The target is a cadherin domain of human protocadherin gamma-C4: QIRYPVPEESQEGTFVGNVAQDFLLDTDSLSARRLQVAGEVNQRHFRVDLDSGALLIKNPIDREALCGLSASCIVPLEFVTEGPLEMYRAEVEIVDVNDHAPRF

The starting binder is a nanobody (VHH): DVQLVESGGGLVQPGGSLRLSCAASGFTFSIYAMGWFRQAPGKEREFIGSIFVESGSTFYAVSEKGRFTISRDNSKNTLYLQMNSLRPEDTAVYYCAARLRSSKTNLFDYWGQGTLVTVSS

Backbone model:
Amino acid sequence: QIRYPVPEESQEGTFVGNVAQDFLLDTDSLSARRLQVAGEVNQRHFRVDLDSGALLIKNPIDREALCGLSASCIVPLEFVTEGPLEMYRAEVEIVDVNDHAPRF
Amino acid sequence: DVQLVESGGGLVQPGGSLRLSCAASGFTFSIYAMGWFRQAPGKEREFIGSIFVESGSTFYAVSEKGRFTISRDNSKNTLYLQMNSLRPEDTAVYYCAARLRSSKTNLFDYWGQGTLVTVSS
Repeated sequence: QIRYPVPEESQEGTFVGNVAQDFLLDTDSLSARRLQVAGEVNQRHFRVDLDSGALLIKNPIDREALCGLSASCIVPLEFVTEGPLEMYRAEVEIVDVNDHAPRF
Repeated sequence: DVQLVESGGGLVQPGGSLRLSCAASGFTFSIYAMGWFRQAPGKEREFIGSIFVESGSTFYAVSEKGRFTISRDNSKNTLYLQMNSLRPEDTAVYYCAARLRSSKTNLFDYWGQGTLVTVSS
């Protein structure tokens, strides 16, 4: 089970992990096979760079908006390729950036 | 084992709409993803789209261009395909398929027998 930790509110373009490498996919075929994350909500926050296979932040993630007040925020991501149809799964852990509240 | 039964096919005019259903029974708790495929006469089976059971995330083949919507009723273990703006080239046998969490391949493990959709004036 592949899991990528990523801070909440990470900027657009932040590297999450190389999903093509971790799924053992040929990076030369990613564009033709349209490797992408499934689901409109997840597509709002994540995208796959088809040249490298990198999973990147598309829009900053509000941990509370996705997971509420839960102690852990684990987002299952499903990936699909076509020609042939293949499906892969990974998880993203959204880490609370306020874990280290300032102290005097 | 999982059993899948499609229904809702029939004859429809071009421009019309149709909703297909796929009832799942058996070991349905083991299903990871469900999907719709179709096969037109003389053609290879074509992927339409899928839904991931736990997340509810959907994925559509690029060829569908937003005319089809996949949904699932968890309380009835039923997958739906809403087809709008139907064209004669949508004429095909439509198949429901399921992939198990335990699948060791990237293939769908179980298939229904199909329901025929004919789009003709």

The site spans target strand residues Gln36 to Ala38, Pro76, Glu78, Val80 and Glu86 to Arg89, with nearby loop and helix residues. At the start, the binder's CDR2 lies over target Ala38, Glu78 and Val80, CDR3 meets Glu86 and Met87, and framework phenylalanines cover Leu85. Numbering is sequential along each chain and follows no antibody scheme. All structures and binding outcomes here are computed rather than measured.

Swapping in p.Ser50Arg is predicted to leave the nanobody a much weaker binder. Ser50 in CDR2 only grazes target Met87, and with arginine the complex cannot be modeled reliably. A long, charged side chain probably fits poorly beside that methionine.

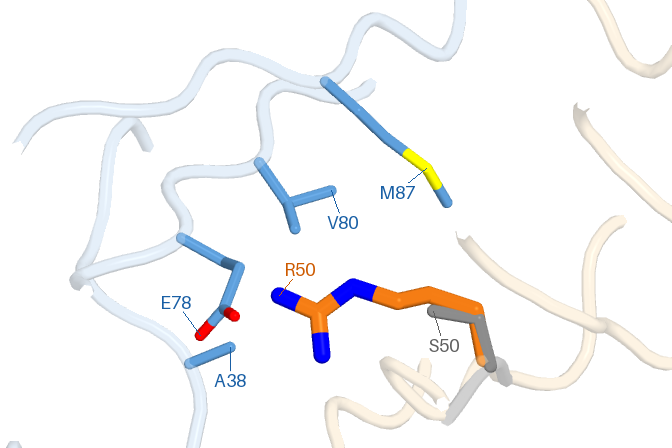
p.Ser50Arg, overlaid on the earlier pose near target Val80 and Met87, with the old side chain gray, the new one orange and target residues blue. In every panel, a dashed line is a polar contact in that particular model; some don't hold up in repeat predictions, and the text doesn't count them.

For predicted binding, p.Ser57Asn/p.Arg99Lys is highly beneficial. Ser57 in CDR2 rests against target Ala38; asparagine keeps that contact, reaches Gly39 and hydrogen-bonds to Glu78. Binder position 99 skims target Met87 with either side chain, while binder Phe59 loses contact with target Glu82. The new hydrogen bond is a plausible cause, but neither substitution is tested alone. Both are carried forward.

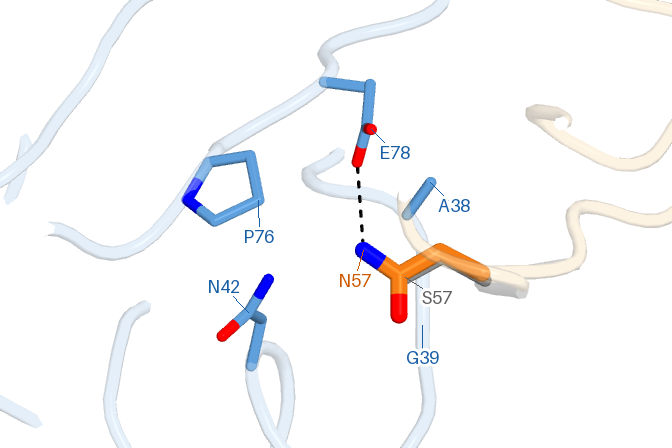
p.Ser57Asn beside target Ala38, Gly39 and Glu78.

The prediction for p.Tyr32Arg is that binding falls far below that of the best design so far. Tyr32 in CDR1 lies against target Arg89, and the variant has no dependable placement. Replacing an aromatic ring with a positive charge next to that arginine may cause repulsion.

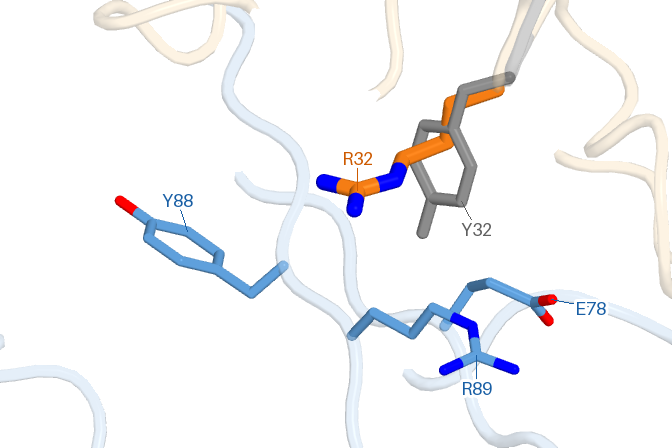
p.Tyr32Arg with target Glu78, Tyr88 and Arg89.

Introducing p.Ser55Val/p.Phe108Thr is expected to give a much weaker binder. Binder Ser55 hydrogen-bonds to target Glu78, and binder Phe108 covers target Leu85 and Met87. The variant docks differently, with Val55 against target Val97 and Thr108 lacking a consistent partner. A hydroxyl and an aromatic ring disappear together, so either loss could be responsible.

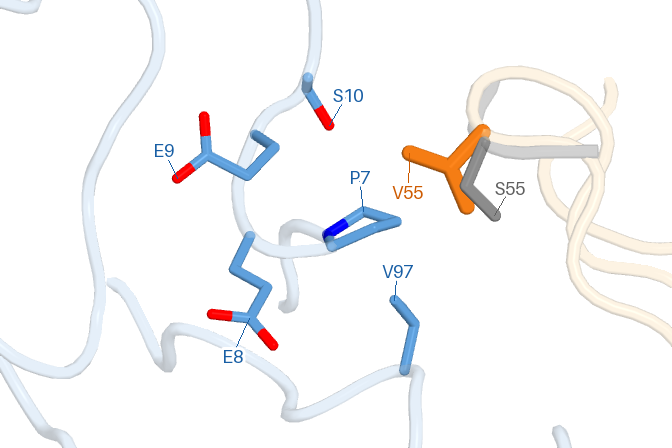
p.Ser55Val near target Pro7 to Ser10 and Val97, with the old binder overlaid on the new pose.

In the model, p.Met34Glu/p.Lys104Pro is beneficial for binding. Neither binder position touches the target consistently, before or after, although binder Phe59 regains its contact with target Glu82. Proline might stiffen CDR3, but the contacts neither explain the gain nor separate the substitutions. Both join the best design so far.

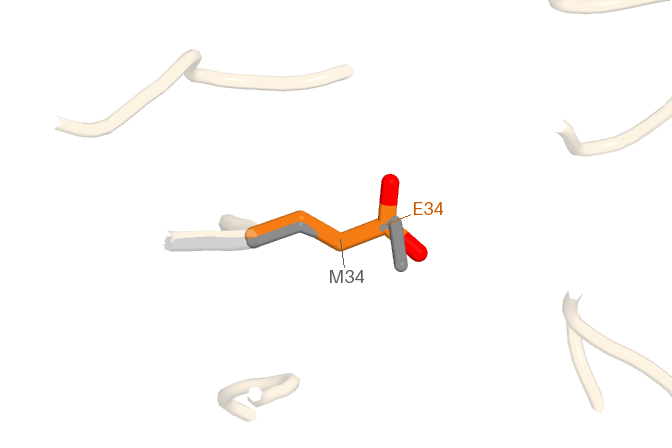
p.Met34Glu, with no target residue close enough to draw.

With p.Ser55Arg, predicted binding is sharply down. Binder Ser55 sits against target Pro76 while hydrogen-bonding to Glu78, and the arginine variant yields no trustworthy complex. Arginine could in principle pair with glutamate, so the result suggests that fit matters more here than opposite charge.

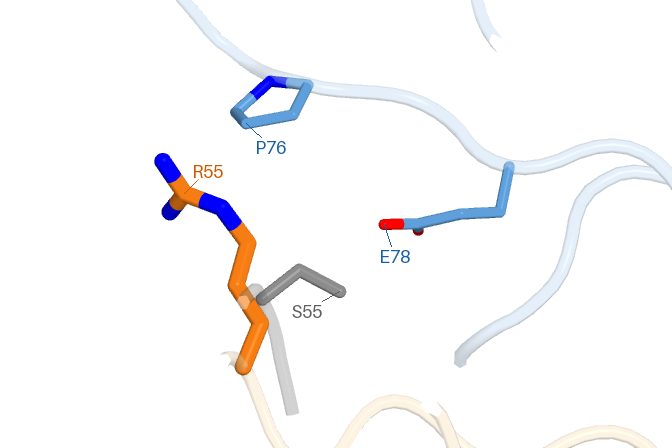
p.Ser55Arg beside target Pro76 and Glu78.

Swapping in p.Thr105Ile is predicted to leave an about equally good binder. Thr105 in CDR3 makes a backbone hydrogen bond with target Met87 and touches Tyr88. Isoleucine keeps neither contact, and binder Asn106 loses target Glu86. The contacts do not explain why this costs so little. Threonine is retained.

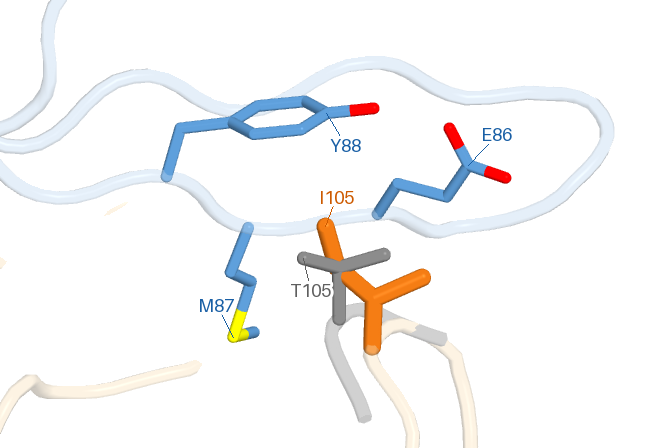
p.Thr105Ile with target Glu86, Met87 and Tyr88.

For modeled binding, p.Ser50Asp is very harmful. The binder's serine lightly brushes target Met87, whereas aspartate leaves the docking uncertain. Both charges have now fared badly here, which suggests that shielding a charged group from water beside this nonpolar surface is costly.

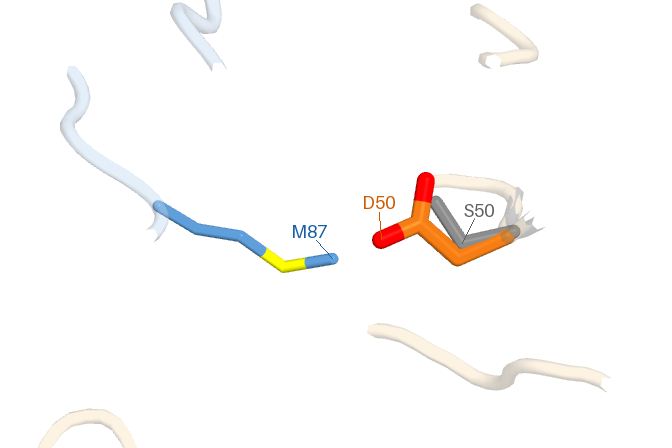
p.Ser50Asp, overlaid on the earlier pose beside target Met87.

The computed call for p.Ser55Gly is that binding is far down. Glycine gives up the binder serine's contact with target Pro76 and its hydrogen bond to Glu78, and makes no lasting contact of its own. Together with the valine and arginine variants, this points to a need for a small hydrogen-bond donor.

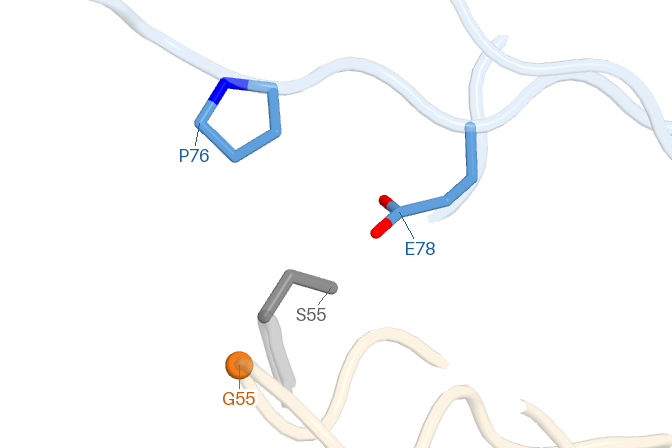
p.Ser55Gly near target Pro76 and Glu78.

Introducing p.Asn57Asp is expected to weaken the binder greatly. Binder Asn57 fits against target Ala38, Gly39 and Glu78 and hydrogen-bonds to the last; the variant finds no convincing position. Aspartate has nearly the same shape, but it trades the donor amide for a negative charge that probably repels the glutamate.

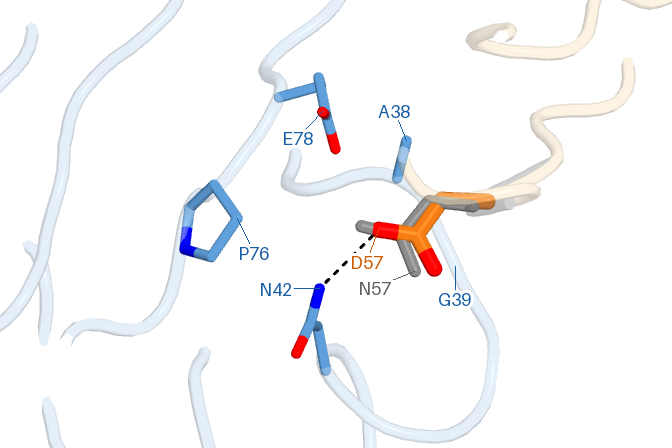
p.Asn57Asp with target Ala38, Gly39 and Glu78.

For predicted binding, p.Phe52Leu is severely harmful. The ring of Phe52 in CDR2 spans target Ala38, Glu78, Val80 and Met87, and with leucine no reliable complex emerges. Leucine is also hydrophobic, so the broad, flat shape of the ring is probably what suits this surface.

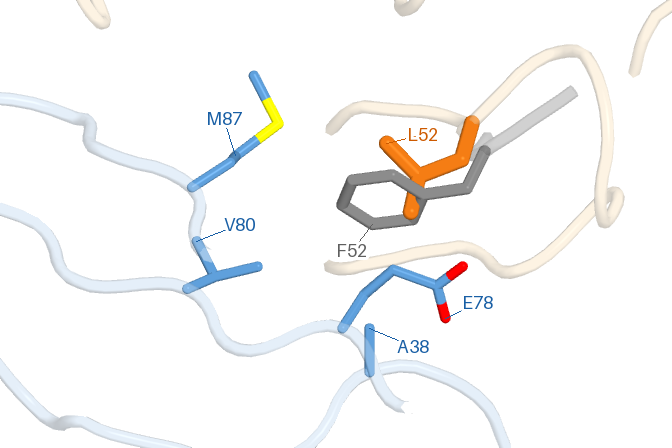
p.Phe52Leu among target Ala38, Glu78, Val80 and Met87.

With p.Thr58Asp, computed binding is essentially flat. Binder position 58 hydrogen-bonds to target Gly39 both before and after. That bond joins the two backbones, which likely explains why the side chain can change. The best design so far keeps threonine.

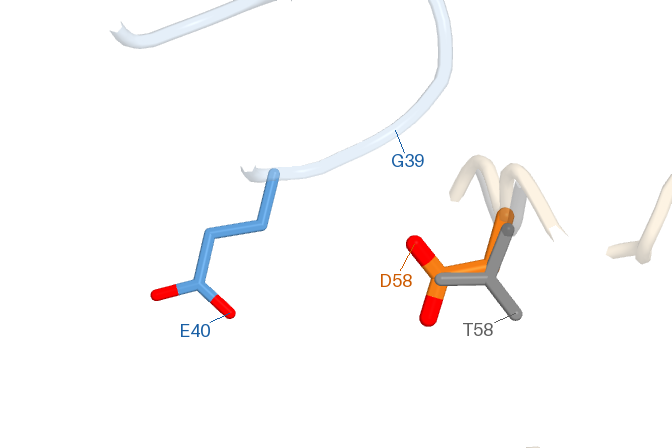
p.Thr58Asp beside target Gly39 and Glu40.

Swapping in p.Asn57Phe/p.Thr58Leu is predicted to leave a far weaker binder. Binder Phe57 still touches target Ala38 and Gly39, but binder positions 55 and 57 both lose their hydrogen bonds to target Glu78. The binder's Ser55 also leaves target Pro76, and its Leu58 lacks the backbone bond to target Gly39. New contacts from binder Tyr32, Phe59 and Tyr60 to target Glu78, Leu85 and Arg34, respectively, apparently do not compensate. Neither substitution can be blamed alone.

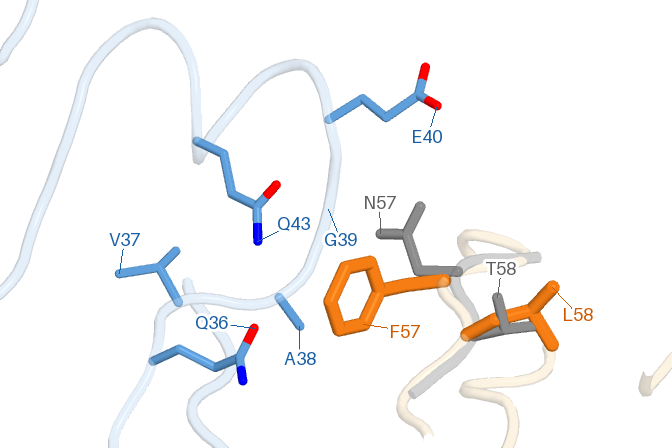
p.Asn57Phe/p.Thr58Leu near target Gln36 to Glu40, with the old binder overlaid on the new pose.

For modeled binding, p.Ser50Ile is largely inconsequential. Where serine only skims target Met87, isoleucine settles against both Met87 and Val80. Binder Phe47 gains target Glu82, while binder Ser55 loses target Pro76. The position seems to accept nonpolar bulk where it rejects charge, but the added contact brings no clear gain and serine stays.

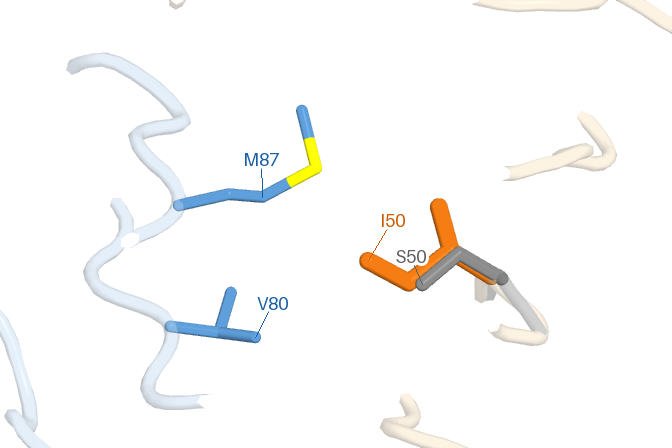
p.Ser50Ile with target Val80 and Met87.

The prediction for p.Phe52Tyr/p.Arg101Lys is that binding drops steeply. Binder Phe52 covers the patch around target Val80, and binder Arg101 sits near the like-charged target Arg89; the variant cannot be placed with any certainty. Lysine keeps that charge, and tyrosine adds a hydroxyl that may be hard to bury, but their effects are not separated.

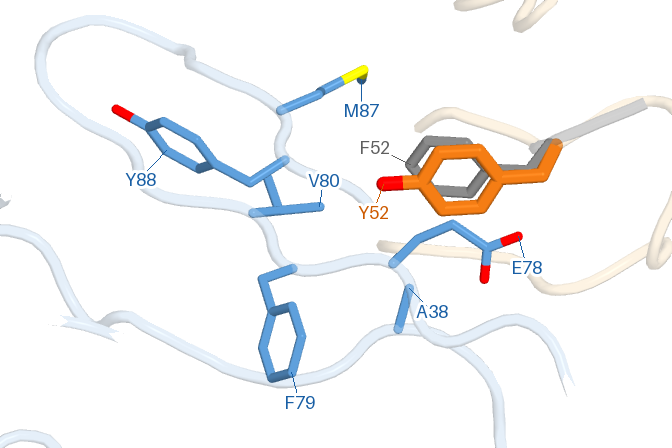
p.Phe52Tyr, overlaid on the earlier pose near target Ala38, Glu78, Val80 and Met87.

Introducing p.Asn57Glu/p.Thr105Tyr is expected to give a much weaker binder. Beforehand, binder Asn57 hydrogen-bonds to target Glu78 and binder Thr105 lies along target Met87 and Tyr88. Afterward, the docking is unresolved. Repulsion from target Glu78 would match the aspartate result at binder position 57, although the bulky tyrosine may contribute.

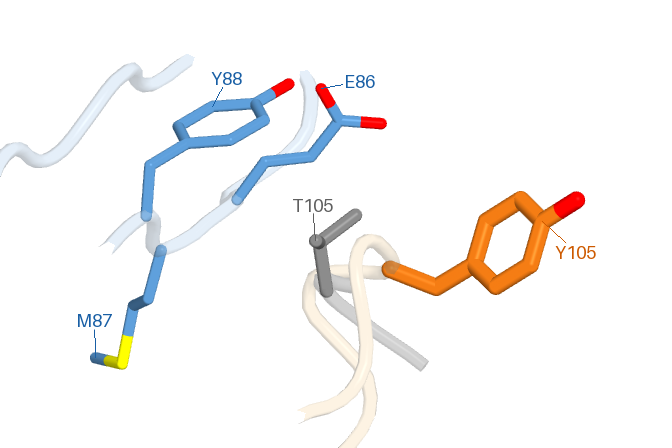
p.Thr105Tyr, overlaid on the earlier pose beside target Glu86, Met87 and Tyr88.

For predicted binding, p.Asn57His is harmful. Histidine preserves the asparagine's contacts with target Ala38, Gly39 and Glu78, including the hydrogen bond, so the contacts do not explain the decline. Keeping a donor may be why it fares less badly than aspartate, while its larger ring may fit less comfortably than the amide.

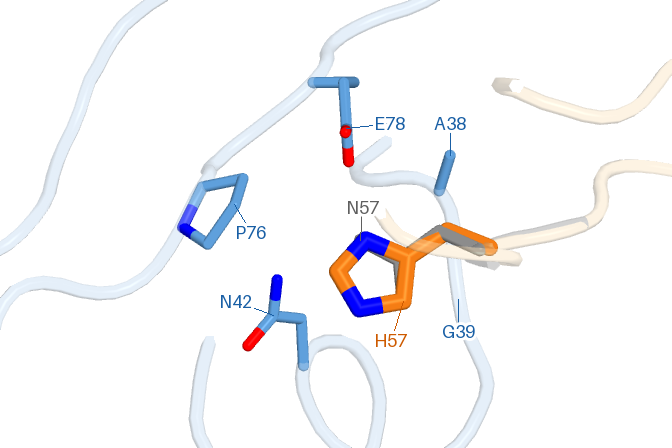
p.Asn57His beside target Ala38, Gly39 and Glu78.

With p.Phe52Leu/p.Phe59Ile, computed binding is far down. Binder Phe52 covers the patch around target Val80, and binder Phe59 touches target Gln36, Val80 and Glu82. Without the two rings, the model gives no dependable arrangement. Since p.Phe52Leu alone has a similar effect, it could account for this result.

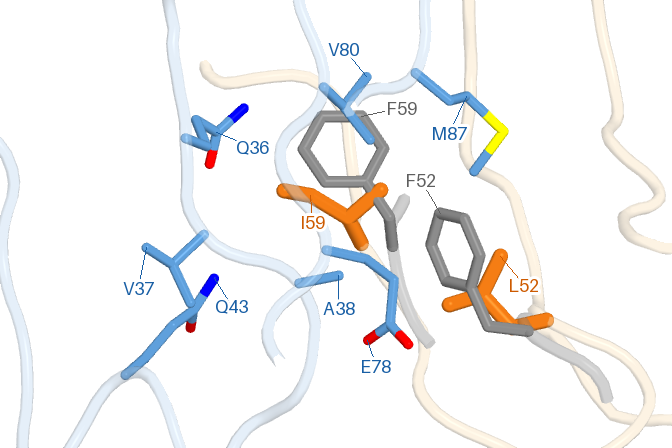
p.Phe52Leu/p.Phe59Ile among target Gln36, Ala38, Glu78, Val80 and Met87.

Swapping in p.Phe59Ile alone is predicted to leave a stronger binder. Isoleucine keeps the contacts with target Gln36 and Val80 and trades Glu82 for Ala38. In the binder's framework, Phe47 reaches target Glu82, Tyr60 gains a backbone hydrogen bond to target Gln36, and Val62 touches that same glutamine. The smaller, branched side chain may let the framework sit closer. It is kept, and the preceding loss now looks attributable to Leu52 of the binder.

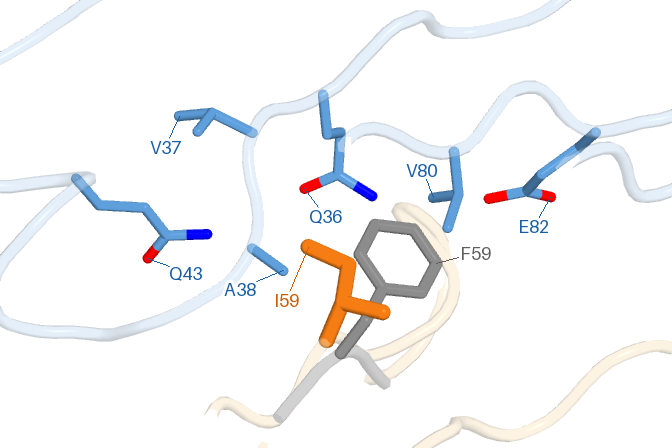
p.Phe59Ile with target Gln36, Ala38, Val80 and Glu82.

The best design overall carries p.Met34Glu/p.Ser57Asn/p.Phe59Ile/p.Arg99Lys/p.Lys104Pro. It is predicted to bind far better than the starting nanobody, and its interface is modeled with confidence.

Its sequence is: DVQLVESGGGLVQPGGSLRLSCAASGFTFSIYAEGWFRQAPGKEREFIGSIFVESGNTIYAVSEKGRFTISRDNSKNTLYLQMNSLRPEDTAVYYCAAKLRSSPTNLFDYWGQGTLVTVSS

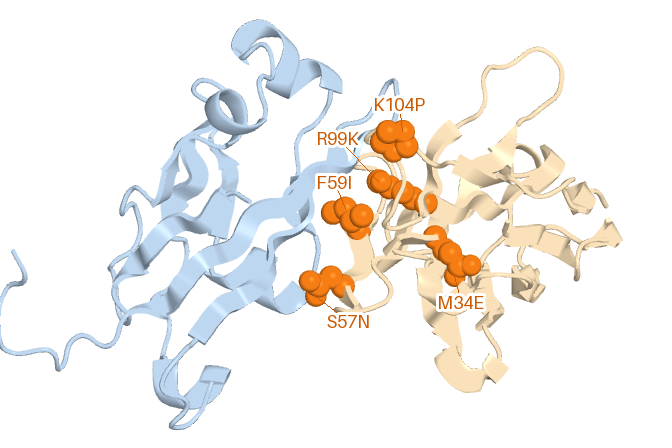
The whole final complex, with the target pale blue, the binder pale orange and side chains that differ from the start shown as orange spheres.

The predictions favor a binder whose CDR2 covers the nonpolar patch of target Ala38, Val80 and Met87 while donating hydrogen bonds to Glu78. On the binder, that means phenylalanine at 52, a small hydroxyl at 55, a neutral amide at 57 and isoleucine in preference to phenylalanine at 59. Position 58 contributes through its backbone. Around this core, the final model places binder Tyr32 against target Arg89 and binder Phe37, Phe47 and Phe108 around target Leu85, with a backbone hydrogen bond from binder Asn106 to target Met87. Binder Glu34, Lys99 and Pro104 arrive in paired substitutions, so their individual value is unknown.

The predictions disfavor either charge at binder position 50, arginine at 32, loss of the serine at 55, an acidic or bulky residue at 57 and leucine in place of the ring at 52. Isoleucine at 50 or 105 and aspartate at 58 are tolerated, but offer no predicted advantage.